The target is an ABC-type transport auxiliary lipoprotein component domain-containing protein from bacteria.

Target sequence: MKPLWKYAVALLTIASILHLTGCASPSQPTRFYRLNAAVDLPATAETAQVRLPEVGLGPVHLSSYLDRPQIVNRTGYYRLQLNEFDQWAGTLQENIIQVLVDYLSASLGENRVVAYPWHGSLKPDYDITIYFSRFDAVDGLQVILQARWMLLDRAKGKVLDTRQVTISEPIEGAESEAIVAAGSRALEKLSRQLEALLRKQL

Starting minibinder: DDDDEAALEVILALLKRAGASEGVIEASESMYRNHGPEIFLSWIRAVRDSGEDDEDARVFASLDLDEVIRELERARQ

Here is the predicted structure of the unmutated complex.
């Protein structure tokens, strides 16, 4: 009768070891992403040809579903999917502002565009306010950017122009980096439209 | 100012009755708070006059502007 006890203990020991291997899952590291505009803007900012007044950029507002650290993916009309392991470095709002400021400063001249918030008496005479209603990947195929901007003459207390913009950029790849690249191209297109607006209206 | 807050609450309710989405409500509140009632009203007019056929333009086209103006004037008294 001694052998049966030894085999029972051995079976329990083996079963315990087999269960331990199923519990150890490696944690995936979180990846952080920044939006970037295309960097091949001409070094010859055209400040010498056109002298624009100082323009404020902001505030920039996001729809509440975008105000989060995770990159948002839309899967079907009613469903959003968040990836806990693919997040914005900083906030999406800060990323958007930085891309727009960098592009507009490079294209229109340094010190022509000042980001919100403004300090003290340094309020620009003109500003752009932007509301983003969409900025998400759709079914892994494209990024859709939908926003409305307003160009304001602060001295006159008057909106000079406003427009809703919808921009779509294809996602070229399966990783979140491809989503961020598509979002960056969408923001670059928005930046070009804002540049054209400012050159036309001011 | 408490009068400015009361006027904003009424205006947001008018927008909600006009069918404004949560996003339009948030944008409208932000416009009012950052720029004040005169610029906010100028924005509504600019969207209505834009000729765009989008959800925002349709919402602002359905607003009773005279009611909005009356609420803003009441808040200033």
């Amino acid at each position: 009768m001694k052998p049966l006890w030894k085999y029972a203990v051995a079976l329990l020991t083996i079963a315990s070891i087999l269960h331990l291997t199923g519990c150890a899952s490696p944690s995936q590291p979180t990846r952080f992403y920044r939006l970037n505009a295309a960097v091949d803007l001409p070094a010859t900012a055209e400040t010498a040809q056109v002298r624009l007044p100082e323009v404020g950029l902001g505030p920039v507002h996001l729809s509440s579903y975008l105000d989060r650290p995770q990159i948002v993916n839309r899967t079907g009309y009613y469903r959003l999917q968040l990836n806990e392991f693919d997040q914005w470095a900083g906030t999406l709002q800060e990323n958007i502002i930085q891309v727009l400021v960098d592009y507009l400063s490079a294209s229109l001249g340094e010190n022509r565009v000042v980001a919100y918030p403004w300090h003290g008496s340094l309020k620009p005479d003109y500003d752009i306010t932007i509301y983003f209603s969409r900025f998400d990947a759709v079914d892994g195929l494209q990024v859709i950017l939908q926003a409305r901007w307003m160009l304001l003459d602060r001295a006159k207390g008057k909106v000079l122009d406003t427009r809703q913009v919808t921009i779509s950029e294809p996602i070229e790849g399966a990783e979140s980096e491809a989503i961020v690249a598509a979002g960056s191209r969408a923001l670059e297109k928005l930046s070009r439209q804002l540049e054209a607006l400012l050159r036309k209206q001011l | 100012d408490d009068d400015d807050e009361a006027a904003l609450e009424v205006i947001l309710a008018l927008l909600k009755r006009a069918g404004a989405s949560e996003g339009v409500i948030e944008a409208s509140e932000s416009m009012y708070r950052n720029h004040g009632p005169e610029i906010f009203l100028s924005w509504i007019r600019a969207v209505r006059d834009s000729g765009e056929d989008d959800e925002d333009a349709r919402v602002f086209a359905s607003l009773d502007l005279d009611e909005v103006i009356r609420e803003l004037e009441r808040a200033r008294q």

All structures and binding changes described here are computational predictions, not experimental observations.

Replacing binder Asn34 with Lys and Ala46 with Gly is predicted to weaken binding greatly. Asn34 only grazes target Pro59, His61 and Tyr116, while Ala46 rests on target Val159. The mutant has no reliable placement. Glycine may cost packing and destabilize helix 3, but neither replacement is isolated. The starting sequence remains the working design.

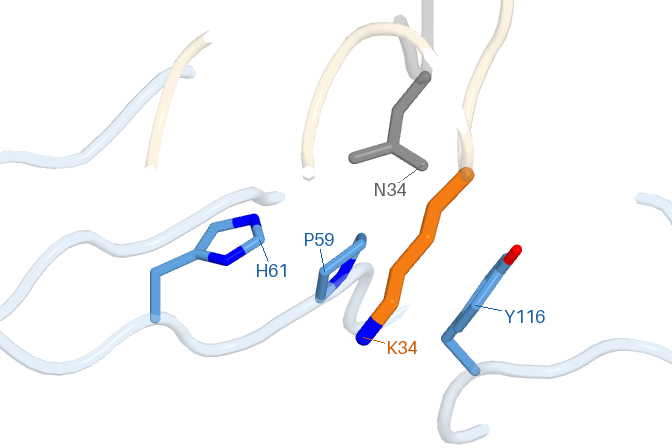
Asn34 to Lys beside target Pro59, His61 and Tyr116, with the old side chain gray, the new one orange and target residues blue. These views use one predicted model apiece and draw its polar contacts as dashes; the discussion ignores those that don't recur across predictions.

The Ser42 to Phe mutant is modelled as a severely compromised binder. Ser42, in helix 3, hydrogen bonds to the backbone of target Val159. A phenyl ring cannot make that bond, though without a dependable complex the cause remains uncertain.

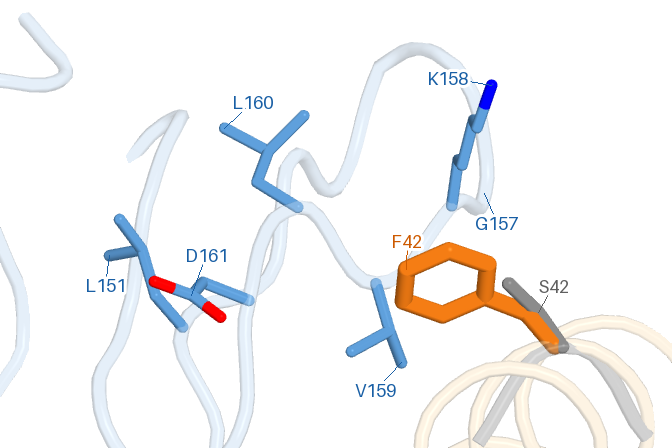
Ser42 to Phe, overlaid on the earlier pose, near target Gly157 through Asp161.

Predicted affinity for the Ser42 to Ile mutant drops sharply. Isoleucine also lacks the hydroxyl that reaches target Val159, and no clear binding mode emerges. This position may disfavor hydrophobic side chains.

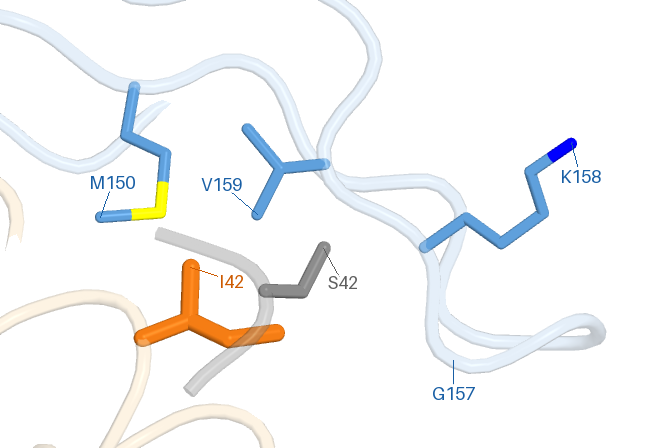
Ser42 to Ile near target Met150, Gly157, Lys158 and Val159.

When Glu26 to Gly, Ile39 to Val and Ser42 to Glu are introduced, the modelled complex is about as tight as before. Position 26 gives up only marginal contact, and Val39 still meets target Leu152 and Gly157. Glu42 trades the hydrogen bond for packing against target Lys158 and Val159, so serine is dispensable in this combination. The working design stays unchanged.

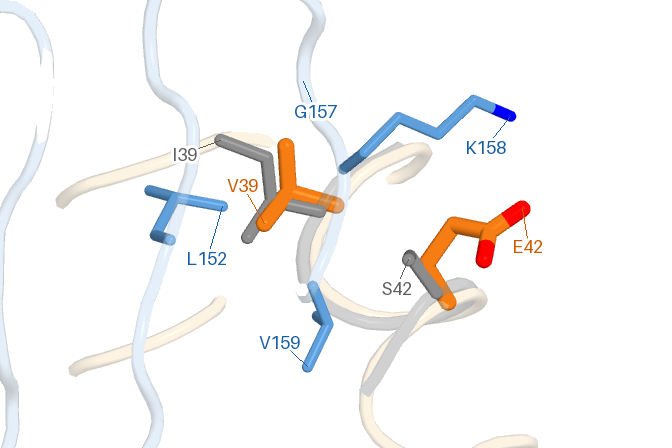
Ile39 to Val and Ser42 to Glu near target Leu152, Gly157, Lys158 and Val159.

Together, Met31 to Gly, Ala46 to Gly and Glu52 to Ala greatly weaken predicted binding. They remove side chains that cover target Thr129, Met150 and Val159, along with Glu52's salt bridge to target Arg148. The mutant docks unreliably, and the individual effects cannot be separated.

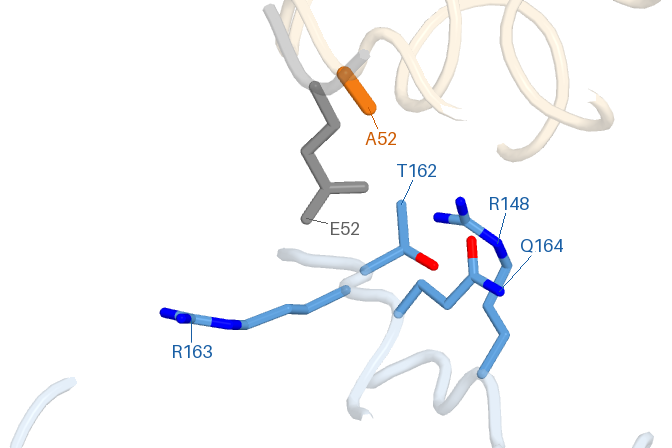
Glu52 to Ala, overlaid on the earlier pose, near target Arg148 and Arg163.

The Ser42 to Ala mutant behaves as a poorer binder in the prediction. Its placement is uncertain, and it lacks the hydroxyl that bonds to target Val159. Since alanine is small and glutamate is tolerated alongside other replacements, lost polarity seems a better explanation than bulk.

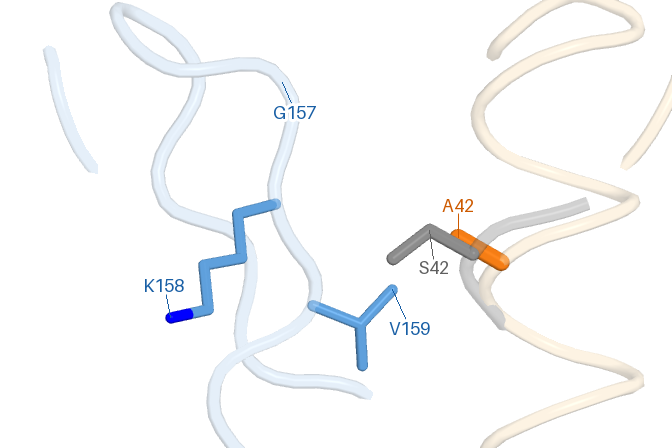
Ser42 to Ala near target Gly157, Lys158 and Val159.

Computed affinity for the Ile39 to Tyr mutant goes down. Ile39, in helix 3, lies against target Leu152 and Gly157, whereas tyrosine yields no convincing complex. A site that accommodates isoleucine or valine may lack room for a ring.

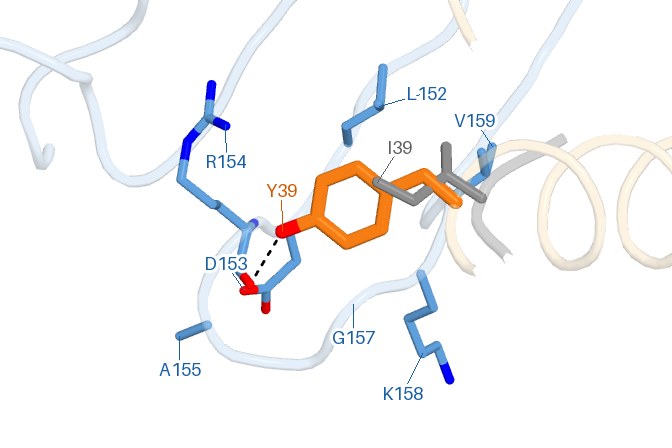
Ile39 to Tyr near target Leu152, Arg154 and Gly157.

With Ser30 to Leu and Ile39 to Val, the predicted complex is essentially no different in strength. Leu30 exchanges a hydrogen bond to target His61 for packing against target His61 and Tyr131, while Val39 keeps isoleucine's partners. Binder Trp43 gains a hydrogen bond to target Thr162, and binder Glu52 a salt bridge to target Arg163. Gains and losses may cancel, and neither replacement is kept.

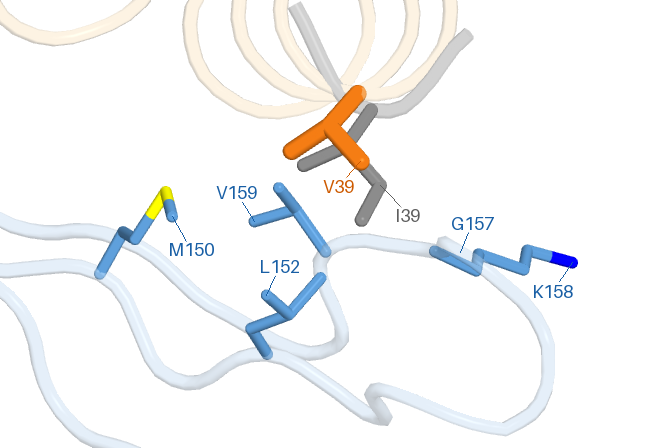
Ile39 to Val near target Met150, Leu152 and Gly157.

His35 to Phe is expected to weaken binding. His35, in helix 2, hydrogen bonds to target Thr129 and touches target Leu152. The mutant cannot be placed with certainty, suggesting that a ring here needs a polar group.

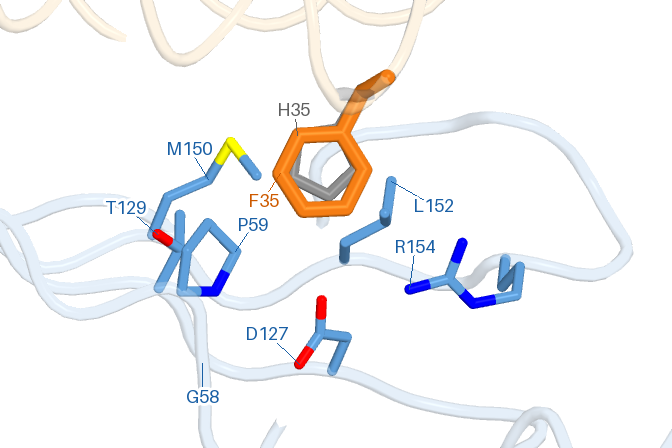
His35 to Phe near target Asp127, Thr129 and Leu152.

The Val47 to Ala mutant is computed to be a weaker binder. Val47, in helix 3, presses against target Arg148 and Thr162, while alanine scarcely reaches the latter. Binder Asp54 also loses its salt bridge to target Arg148 and its contact with target Gln164. New contacts from binder Ile39 and Trp43 apparently fail to compensate.

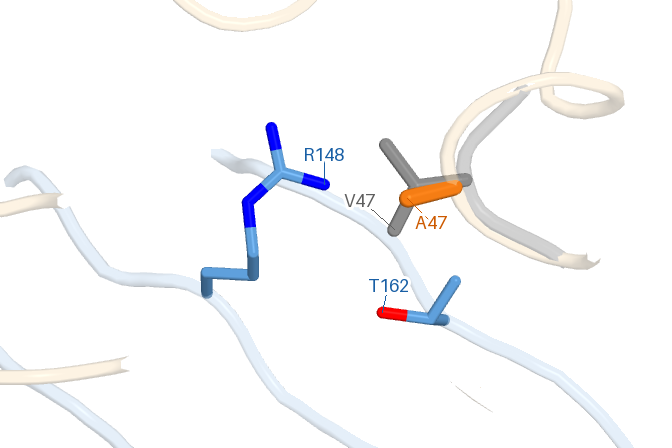
Val47 to Ala near target Arg148 and Thr162.

Predicted affinity for the mutant combining Ala27 to Tyr and His35 to Tyr goes up. Tyr27, in helix 2, keeps alanine's contact with target Tyr131 and adds target His61. Tyr35 replaces histidine's hydrogen bond with bonds to target Asp127 and the Gly58 backbone, and spreads across target Pro59, Thr129, Met150, Leu152 and Arg154. Broader aromatic packing with polar anchoring plausibly helps, though neither tyrosine can be credited alone. Both enter the working design.

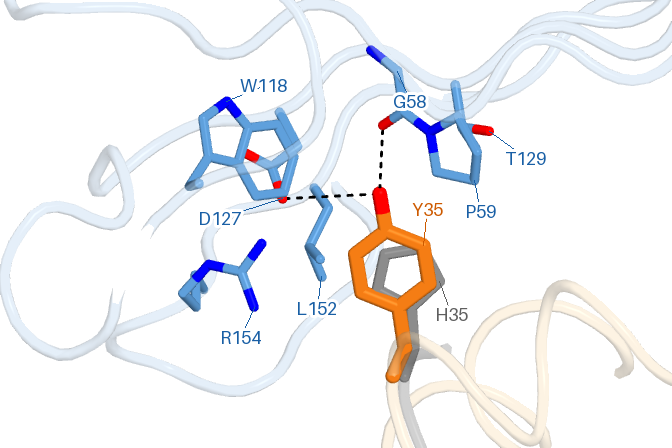
His35 to Tyr near target Gly58, Pro59, Asp127, Thr129 and Leu152.

When Tyr35 to Trp is introduced, the modelled complex is much weaker. Tryptophan contacts target Pro59, Trp118, Asp127, Leu152 and Arg154, but loses tyrosine's hydrogen bonds and its packing with target Thr129 and Met150. A larger ring seems no substitute for a well-placed hydroxyl.

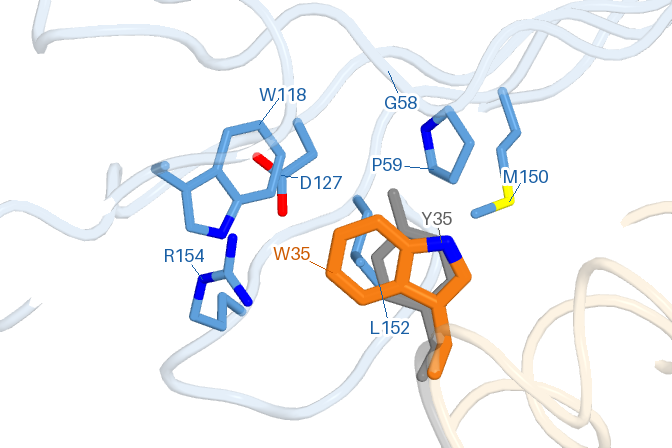
Tyr35 to Trp near target Pro59, Trp118, Asp127 and Leu152.

Asp56 to Leu greatly improves predicted binding and joins the working design. This helix 4 position gives up a salt bridge to target Arg148 but still lies against that residue and now reaches target Tyr131. Leucine probably suits the nonpolar surface formed by the ring and the arginine's carbon chain. Binder Gly23, Val24 and Tyr27 gain interactions with target Ser64, Tyr131 and Thr129, respectively. Meanwhile, binder Met31 leaves target Met150, and binder Tyr35 loses its bond to target Gly58.

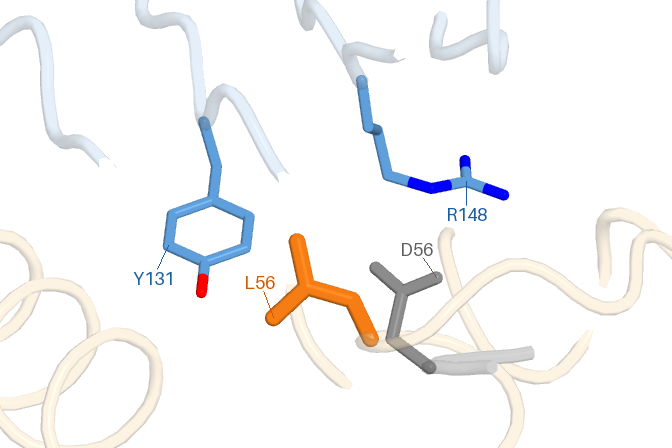
Asp56 to Leu near target Tyr131 and Arg148.

The mutant carrying Glu22 to Asp, Ser30 to Ala and Asn34 to His is modelled as an improved binder. Along helix 2, position 22 goes from brushing target Ser64 to bonding with it through the binder backbone. Ala30 leaves target His61 for Pro59, and His34 trades a hydrogen bond to target Tyr116 for packing with both that ring and target Trp118. Binder Tyr27 and Met31 also settle onto target Pro59, while binder Ser42 loses its bond to target Val159. Closer packing may outweigh the lost bonds. All three replacements are carried forward, their separate contributions unknown.

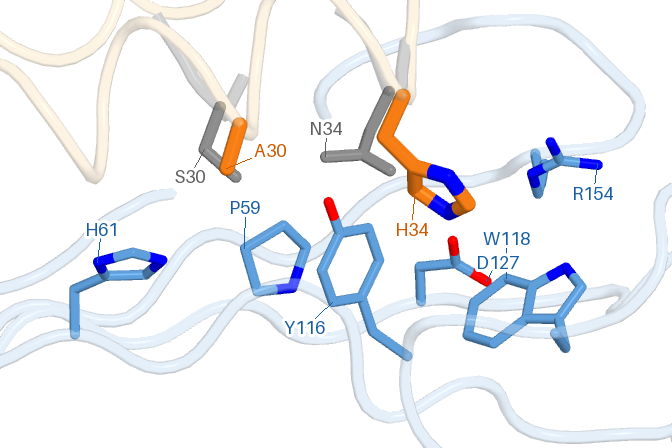
Asn34 to His and Ser30 to Ala near target Pro59, His61, Tyr116 and Trp118.

Computed affinity falls steeply with Tyr35 to Phe and Val47 to Asn. Phe35 cannot hydrogen bond to target Asp127 and loses target Pro59 and Arg154. Asn47 bonds to target Arg148 in place of valine's packing. The binder shifts, breaking its Gly23 and Val24 contacts. Earlier mutants suggest that either replacement could contribute.

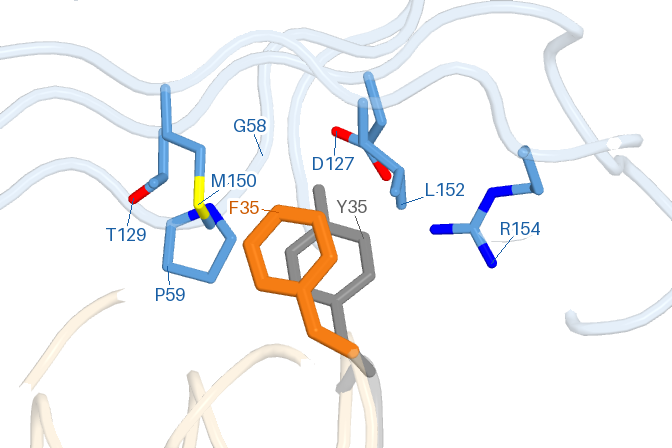
Tyr35 to Phe near target Pro59, Asp127, Thr129 and Leu152.

When Tyr27 to Arg is introduced, the predicted complex is far weaker. Tyr27 now lies among target Pro59, His61 and Tyr131, hydrogen bonding to target Thr129 and the Ile130 backbone. Arginine gives no trustworthy arrangement, probably because a flexible, charged chain cannot reproduce the ring's fit.

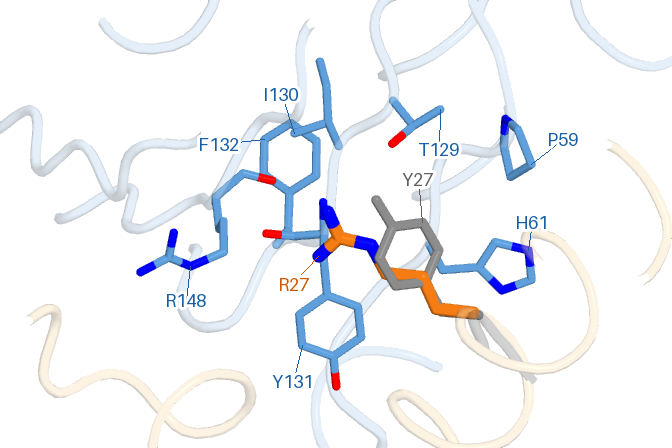
Tyr27 to Arg, overlaid on the earlier pose, near target Pro59, His61, Thr129, Ile130 and Tyr131.

Val24 to Phe with Ala30 to Gly weakens computed binding. Valine's packing against target Tyr131 gives way to a hydrogen bond from the Phe24 backbone, and Gly30 hardly reaches target Pro59. Binder Met31 and Glu55 also lose packing with target Pro59 and Tyr131, respectively. Either replacement may loosen the seating of helix 2, and neither is kept.

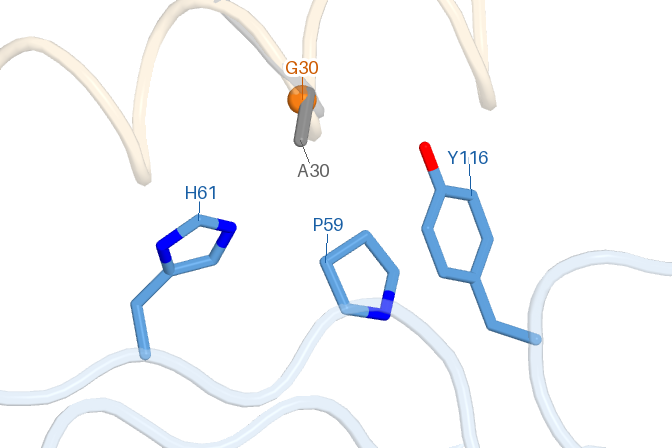
Ala30 to Gly near target Pro59, His61 and Tyr116.

The best design overall carries Glu22 to Asp, Ala27 to Tyr, Ser30 to Ala, Asn34 to His, His35 to Tyr and Asp56 to Leu. Its interface is confidently modelled, and it is predicted to bind far better than the start.

Final sequence: DDDDEAALEVILALLKRAGASDGVIEYSEAMYRHYGPEIFLSWIRAVRDSGEDDELARVFASLDLDEVIRELERARQ

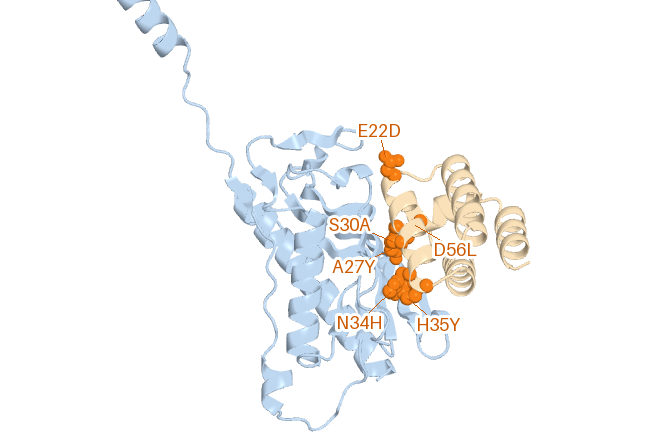
The final complex, with the target pale blue, the binder pale orange and side chains that differ from the start as orange spheres.

For this target, the predictions favor tyrosines at binder positions 27 and 35, whose rings cover the surface around target Pro59 while hydrogen bonding to target Thr129, Ile130 and Asp127. They favor leucine over aspartate at 56, against target Tyr131 and Arg148, with valine at 47 and acidic residues at 52 and 54 also engaging that arginine. Position 39 suits isoleucine or valine, and binder Asp22, Ala30 and His34 are favored as a group. The predictions argue against nonpolar residues at 42, tyrosine at 39, phenylalanine or tryptophan at 35, arginine at 27 and alanine at 47. Glycine at helical packing positions also looks unfavorable, though it appears only in combined replacements.